# Refining a nanobody against SctB

The target is SctB, a bacterial type III secretion component, possibly represented by a single domain: MQTLLNHLASRLGQKPFVSDRQGHYHLHIDNYNLFFRQQGTELVLSSPLSWRHNPKDPSGAELLKTLLQQVTRWGRHAPHALTLDESENLILEARLNLDSLDVQILEQMLTLHVDLLEQVMALLSETQSAPQWKQAIWQP

The starting binder is a nanobody (VHH): QLQLVESGGGLVQAGGSLRLSCTASGSTSRSGWFRQGPGKEREFVAYIFTNYGNTYYADSVKGRFTISRDNAKNTLYLQMNSLKSEDTAVYYCAAKVTLRSTEPVWGKGTRVTVSS

Modelled complex:
């Protein structure tokens, strides 16, 4: 995994990745945090979202249903899934087989990951005829 | 350096149609159209996600405008139908380089004038 992440850092024009105390690597793109970890033969790419499911709020349950339906449309073409952690925080996660993963494929999956994060954030905000990244990314 | 070039603007009568194009000099991600009318701030019009073709529109153009993308040509399109005088503006495309920058790249704009 380290060799692959070194190639990614070079292609992105940034310093080599350094793992944290848990062995996780960090990438910050726009307003999004992306975390990499190795789990067996897989690279796990994850992003926690700043949204927590409240099971007592029916509007939250309806929103979660909409998100899951959206992810189902992706699932035929992407390894990404939406999950809840034990604290009910929403996480976008992908598992990639290290044996078949090169830096070009990893960049494509990262591009897709950010694209999916933006789509999820747009749905979460409920205010959007325009996506949340418009506010953070496209400032004139 | 990534460059974006808009084309297809012009003078059109109300109710008419125009198709704008934006050609990129290289690969882009997350691309869209913005516009600036006389005396107004630049406003969002439409954008398209690179994957799965999901699109978003400003309420003022929803149902009349269609954004699309041809990845092989690095070209973004905006089909504008049922044009109104309120659509008169300079139209800008914007895009981000894949994973390398948080700052969007903007085109120089193409003028659209809708006459009564």
């Amino acid at each position: 995994m380290q060799t692959l992440l070194n190639h990614l850092a070079s292609r992105l024009g940034q310093k080599p990745f350094v793992s944290d105390r848990q062995g996780h690597y960090h990438l910050h793109i726009d307003n999004y945090n992306l975390f990499f970890r190795q789990q067996g033969t897989e690279l796990v790419l994850s992003s926690p979202l700043s949204w927590r499911h409240n099971p007592k709020d029916p509007s939250g349950a309806e929103l979660l249903k909409t998100l899951l339906q959206q992810v189902t449309r992706w699932g035929r073409h992407a390894p990404h899934a939406l999950t809840l952690d034990e604290s009910e925080n929403l996480i976008l996660e992908a598992r990639l087989n290290l044996d078949s993963l090169d830096v070009q494929i990893l960049e494509q999956m990262l591009t897709l990951h950010v694209d999916l994060l933006e789509q999820v954030m747009a749905l979460l905000s409920e205010t959007q005829s325009a996506p949340q990244w418009k506010q953070a990314i496209w400032q004139p | 350096q990534l460059q974006l070039v808009e084309s297809g603007g012009g003078l059109v009568q109300a109710g008419g149609s125009l198709r704008l194009s934006c050609t990129a000099s290289g690969s882009t991600s997350r691309s869209g159209w913005f516009r600036q009318g006389p005396g107004k701030e630049r406003e969002f019009v439409a954008y398209i996600f690179t994957n799965y073709g999901n699109t978003y529109y400003a309420d003022s153009v929803k149902g009349r405008f269609t954004i699309s993308r041809d990845n092989a040509k690095n070209t973004l399109y905006l089909q504008m139908n049922s044009l109104k005088s309120e659509d008169t503006a300079v139209y800008y495309c914007a895009a981000k380089v894949t994973l390398r920058s948080t700052e969007p790249v903007w085109g120089k704009g193409t003028r659209v004038t809708v006459s009564s």

Residues are numbered sequentially along each chain, not by an antibody scheme. The site centers on a target helix bearing the acids Asp115 and Glu118 and the polar Gln119. The target also offers nonpolar surface around Trp74 and Leu112, around Leu12 and Leu110, and at Trp133 and Trp138.

All structures and outcomes here are computed predictions, and real binding may differ. Each mutant is made from, and compared with, the best design so far, called the working design.

## The acidic helix

Ser29Asp/Phe49Tyr makes predicted binding much stronger. Binder Ser29 has no steady partner, whereas Asp29 rests against target Thr111. Tyr49 keeps a ring against target Asp115 and Gln119 and adds hydrogen bonds to Glu118 and Trp133, while binder Arg30 gains a salt bridge to Asp115. The new hydroxyl plausibly suits this polar surface, but the two contributions cannot be separated. Both mutations enter the working design.

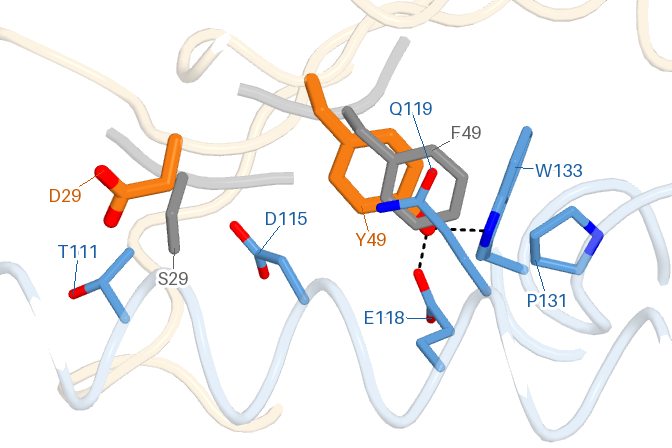
Ser29Asp/Phe49Tyr near target Thr111, Asp115, Glu118 and Trp133, with old side chains gray, new ones orange and target residues blue. The close-ups each come from a single predicted structure, whose polar contacts are dashed; a bond that most other predictions lack is treated as absent in the text.

With Tyr49Ser, the modelled interaction gets weaker. Serine only grazes target Asp115, giving up the ring's packing and the hydrogen bonds to Glu118 and Trp133. A hydroxyl on so short a side chain apparently cannot reach these partners, and the binder keeps Tyr49.

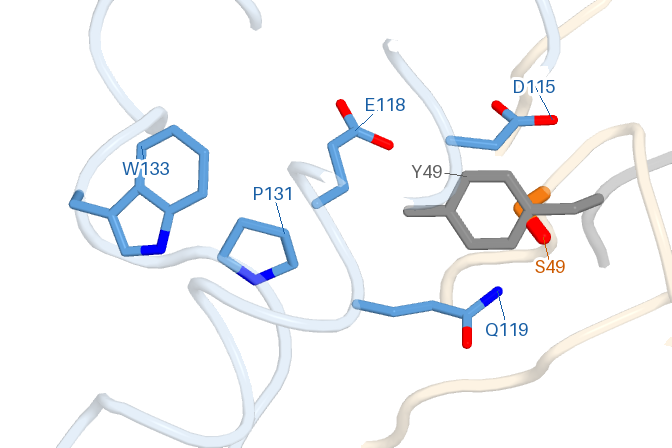
Tyr49Ser beside target Asp115, Glu118, Gln119 and Trp133.

## The patch around target Trp74 and Leu112

Tyr52Ile/Lys96Trp is predicted to destabilize the complex greatly and is discarded. In the working design, Tyr52 lies against target His77, Ala78 and Leu112, while binder Lys96 pairs with target Asp30 and touches Trp138. The mutant cannot be placed reliably, so its contacts are unknown. Losing the ring, losing the charge or adding tryptophan's bulk could each matter.

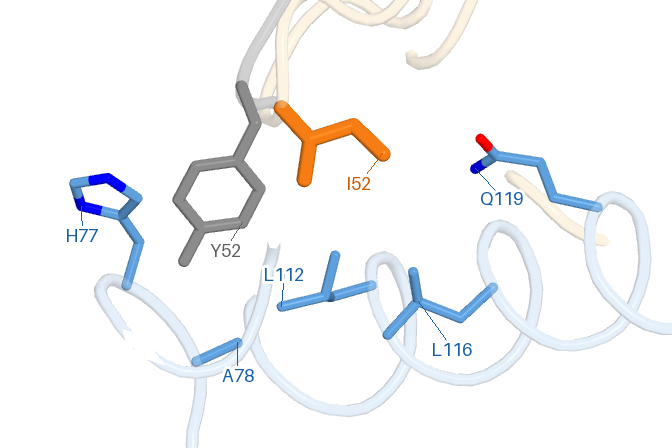
Tyr52Ile, overlaid on the earlier design's pose, near target His77, Ala78 and Leu112.

For Tyr52Phe/Asn54Thr, predicted binding is stronger. Phe52 retains tyrosine's contacts and adds target Trp74, Asp115 and Leu116. Thr54 hydrogen-bonds to target Gln119, just as asparagine does. The ring may settle better into this largely nonpolar patch without its hydroxyl, although threonine may also contribute. Both mutations are carried forward.

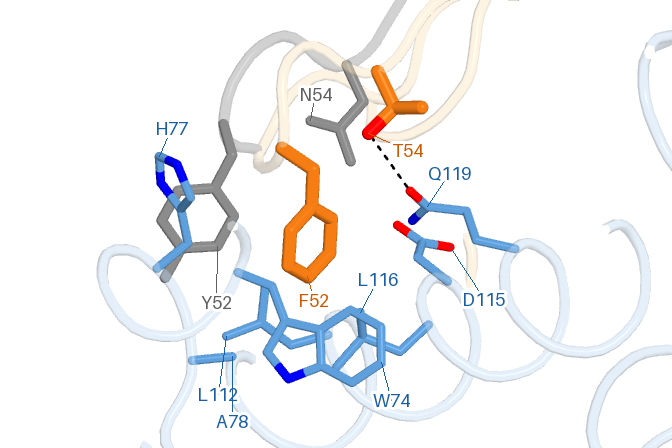
Tyr52Phe/Asn54Thr with target Trp74, His77, Leu112, Leu116 and Gln119.

## Around target Glu118

Ser31Arg/Tyr47Arg makes the modelled interaction much weaker. Binder Tyr47 hydrogen-bonds to target Glu118 and leans on Trp133 and Trp138; arginine forms a salt bridge to Glu118 but loses Trp133. Arg31 merely brushes target Trp138, replacing a serine with no steady contact. Lost aromatic packing is a possible cause, and neither mutation is kept.

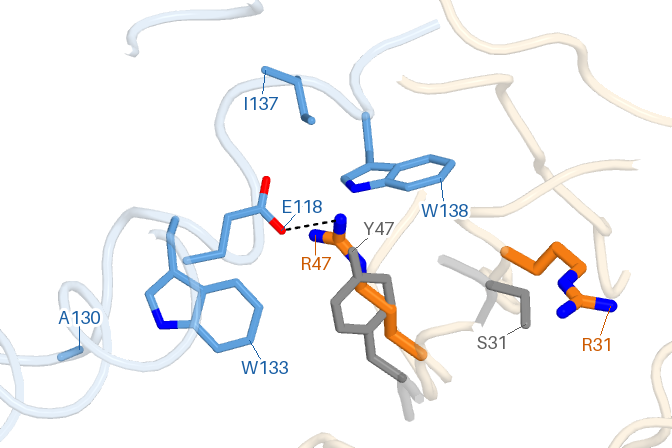
Ser31Arg/Tyr47Arg near target Glu118, Trp133 and Trp138.

Tyr49Arg is predicted to destabilize the complex severely. Arginine forms salt bridges to target Asp115 and Glu118 but lacks tyrosine's contact with Gln119, and binder Phe52 loses target Ala78 and Asp115. Complementary charge seems a poor substitute for the ring's fit, perhaps because binder Arg30 already pairs with both acids. Tyr49 stays.

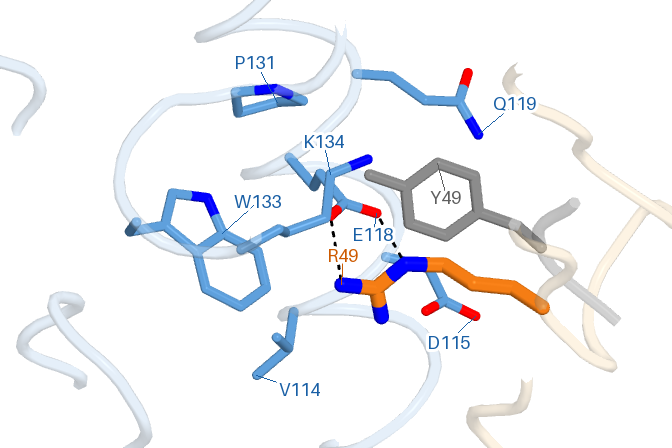
Tyr49Arg facing target Asp115, Glu118 and Gln119.

## The patch around target Leu12

Predicted binding is much weaker with Tyr56Val/Leu99Ile, which is set aside. Binder Leu99 touches target Leu12, Ile29, Glu107, Leu110 and Thr111; isoleucine loses Ile29 and Thr111. Val56 trades tyrosine's contacts with target Ser129 and Ala130 for Trp133. Isoleucine branches closer to the backbone and may fill the patch less well, but either mutation could be responsible.

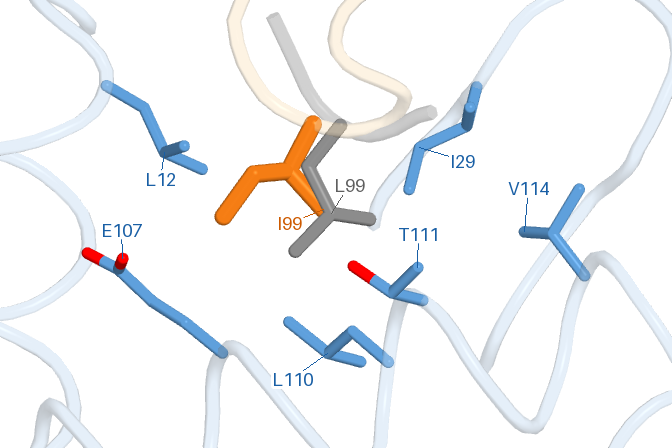
Leu99Ile among target Leu12, Ile29, Leu110 and Thr111.

## The central helix and its flanks

With Arg30Glu, the modelled interaction gets far weaker. Binder Arg30 forms salt bridges to target Asp30, Asp115 and Glu118. No dependable arrangement emerges for the mutant, but repulsion between glutamate and these acids is a likely explanation. The working design is unchanged.

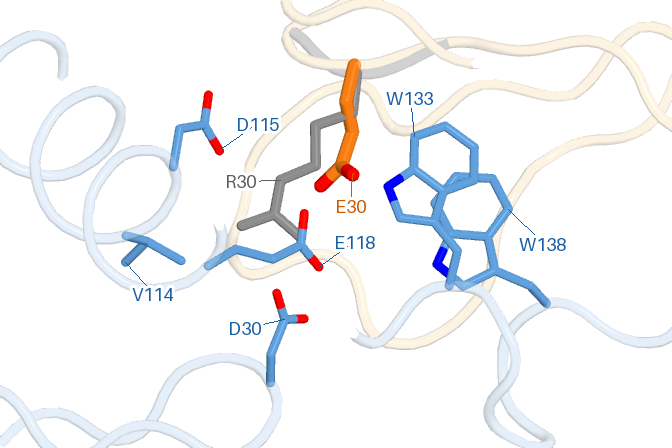
Arg30Glu, overlaid on the earlier design's pose, near target Asp30, Asp115 and Glu118.

Tyr49Phe/Phe52Tyr, which restores two starting residues, is predicted to destabilize the complex. Phe49 cannot make the hydrogen bond to target Glu118. Tyr52 gains a backbone hydrogen bond with target Arg73 but loses Ala78, Leu112 and Asp115. This fits a preference for a hydroxyl at binder position 49 and none at 52, without isolating either effect. Neither reversion is kept.

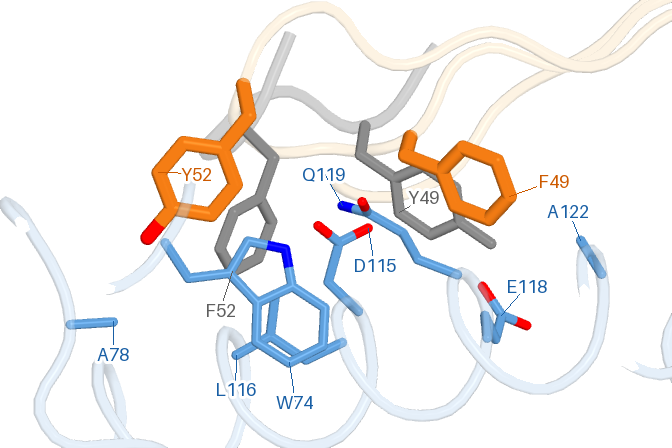
Tyr49Phe/Phe52Tyr with target Trp74, Ala78, Asp115 and Glu118.

Tyr47Arg alone leaves predicted binding much weaker. Arginine again pairs with target Glu118, but tyrosine's packing against Trp133 and Trp138 disappears. The mutation is therefore costly even without Ser31Arg, suggesting that a salt bridge cannot replace the aromatic contacts. The binder retains Tyr47.

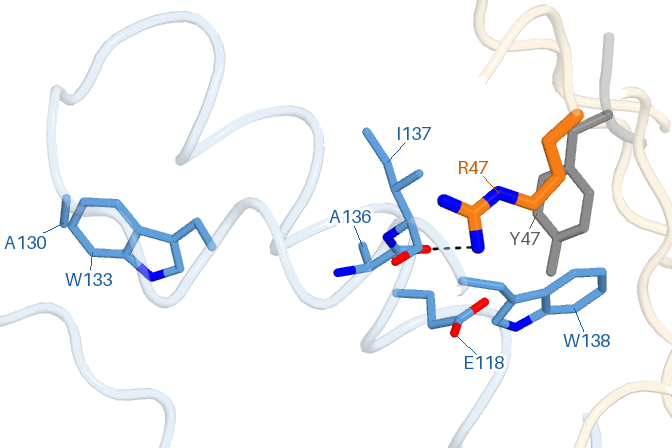
Tyr47Arg beside target Glu118, Trp133 and Trp138.

Asn51Thr sharply weakens the modelled interaction and is dropped. Both residues touch target Leu112, but threonine exchanges a backbone hydrogen bond with His77 for a hydrogen bond to Asp115. Binder Arg30 loses its salt bridge to Asp115, and Tyr49's hydrogen bond shifts to the backbone of target Glu118. The new bond may come at the expense of the surrounding polar network.

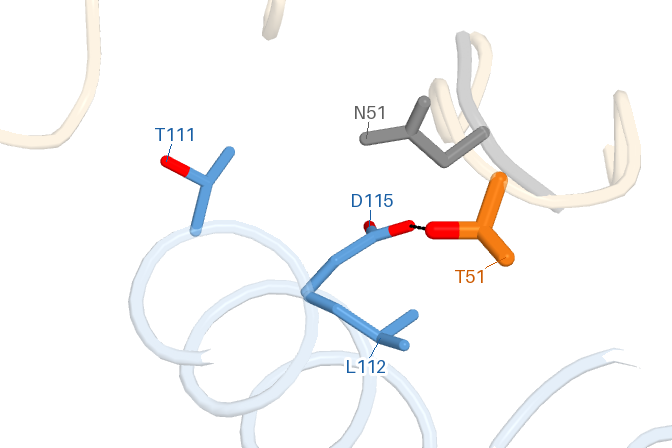
Asn51Thr near target Thr111, Leu112 and Asp115.

Tyr47Thr/Thr102Ser is predicted to destabilize the complex greatly, so neither mutation is adopted. Thr47 has no steady contact, abandoning target Glu118, Trp133 and Trp138. Binder residue 102 remains peripheral, skimming target Ile137 before and Asp30 after. Removing the ring is the likelier cause, though it is not tested alone here.

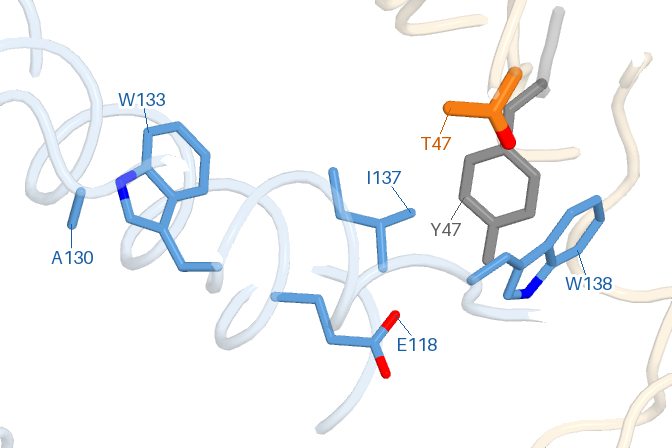
Tyr47Thr with target Glu118, Trp133 and Trp138.

With Tyr47Phe/Tyr49Arg, predicted binding is weaker, and both tyrosines stay. Phe47 preserves packing against target Trp133 and Trp138 but loses the hydrogen bond to Glu118. Arg49 again bridges target Asp115 and Glu118 while giving up Gln119. The penalty is smaller than for Tyr49Arg alone, which the contacts do not clearly explain.

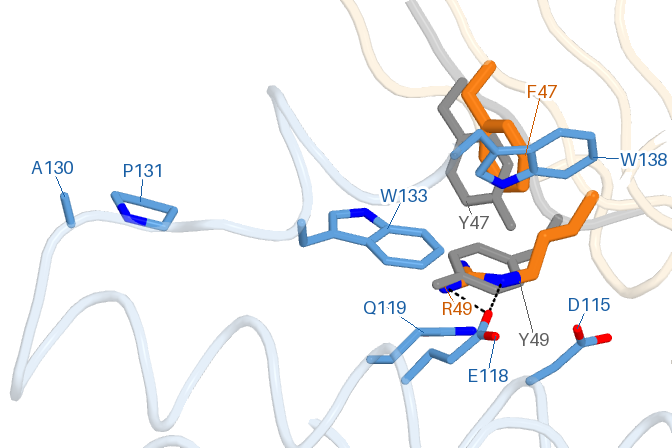
Tyr47Phe/Tyr49Arg near target Asp115, Glu118, Trp133 and Trp138.

Thr54His makes the modelled interaction much weaker. Threonine hydrogen-bonds to target Gln119, which histidine hardly contacts. Binder Arg30 also loses target Asp115, and binder Phe52 loses target Ala78. The larger ring may fit poorly where the smaller asparagine and threonine both form the bond. Thr54 remains.

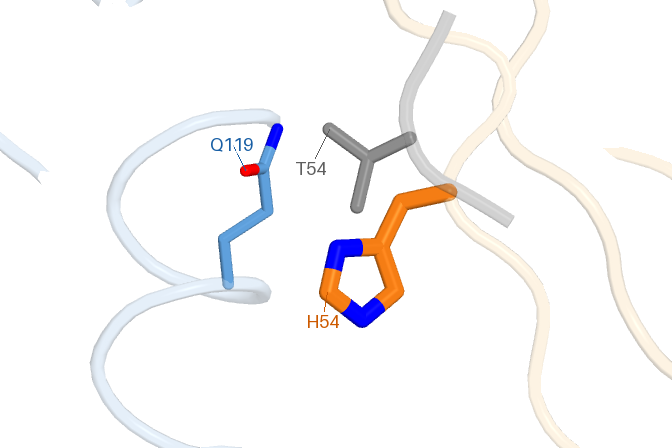
Thr54His beside target Gln119.

Arg30Lys is predicted to stabilize the complex. Lysine preserves the salt bridges to target Asp115 and Glu118, gives up the one to Asp30, and lies against Glu118 and Trp138. Elsewhere, binder Phe52 gains target Gln119, while binder Leu99 loses target Ile29. The slimmer cation may fit better despite making fewer salt bridges. Lys30 joins the working design.

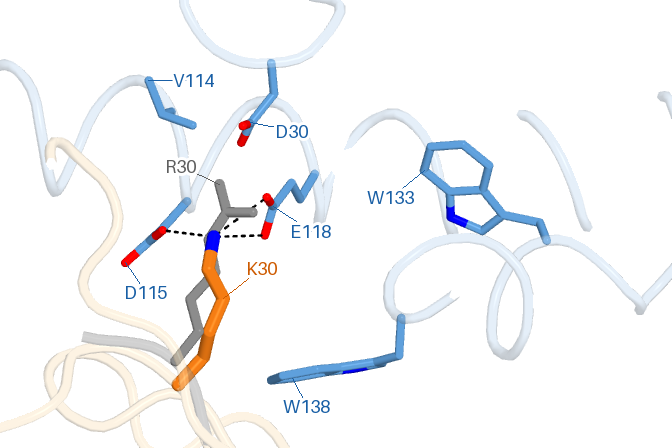
Arg30Lys among target Asp30, Asp115, Glu118 and Trp138.

## Around target Thr111 and Leu112

For Ser31Ile/Thr98Ser, predicted binding is far weaker. Ser98 keeps threonine's hydrogen bond to target Asp115 and its contact with Thr111, but no longer packs against Val114 or Asp115. Binder residue 31 only grazes target Trp138 in either form. Threonine's methyl group may supply useful packing, although a cost from isoleucine cannot be excluded. Both mutations are dropped.

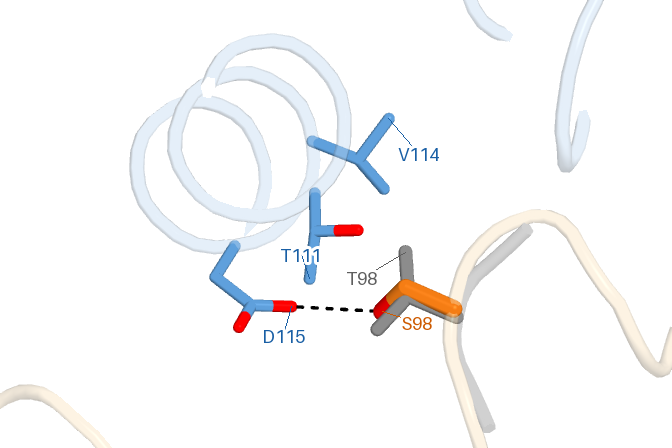
Thr98Ser against target Thr111, Val114 and Asp115.

Asn51Met/Ala95Val greatly weakens the modelled interaction and is not retained. Methionine still touches target Leu112 but lacks the backbone hydrogen bond with His77, and neighboring binder Phe52 loses target Ala78, Asp115 and Gln119. Binder residue 95 scarcely meets target Trp138 before or after. A disturbed loop around position 51 is plausible, though valine could also act indirectly.

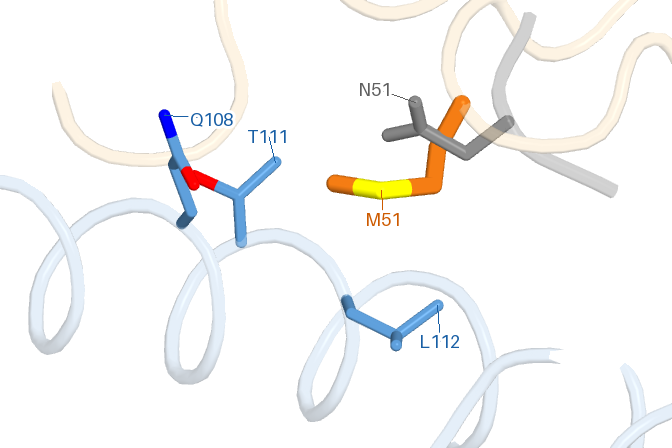
Asn51Met near target Gln108, Thr111 and Leu112.

## The whole interface

The best design overall carries Ser29Asp/Arg30Lys/Phe49Tyr/Tyr52Phe/Asn54Thr, and its predicted binding is much stronger than that of the starting nanobody.

Its sequence is: QLQLVESGGGLVQAGGSLRLSCTASGSTDKSGWFRQGPGKEREFVAYIYTNFGTTYYADSVKGRFTISRDNAKNTLYLQMNSLKSEDTAVYYCAAKVTLRSTEPVWGKGTRVTVSS

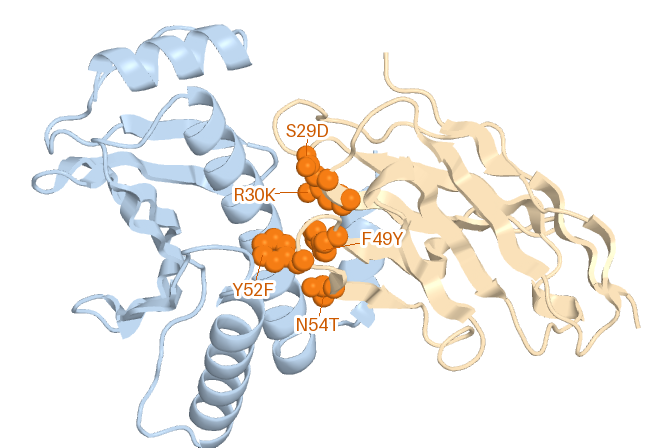
The final complex, with the target pale blue, the binder pale orange and side chains that differ from the start as orange spheres.

Against SctB, the predictions favor a positive charge at binder position 30, preferably lysine, facing target Asp115 and Glu118. They also favor three aromatic binder residues: Tyr47 against target Trp138, Tyr49 hydrogen-bonded to Glu118, and Phe52 in the patch around Trp74 and Leu112.

Compact polar side chains appear to suit the binder positions along the helix, with Asn51 by target His77 and Leu112, Thr54 by Gln119, and Thr98 by Asp115. Binder Leu99 covers the patch around target Leu12, and binder Asp29 touches Thr111. The evidence for positions 29, 52, 98 and 99 comes only from paired mutations.

The predictions disfavor an acid at binder position 30, histidine at 54, threonine at 51, and replacing the rings at 47 or 49 with small residues or arginine. Even on this acidic surface, they favor keeping a well-fitted ring over trading it for another salt bridge.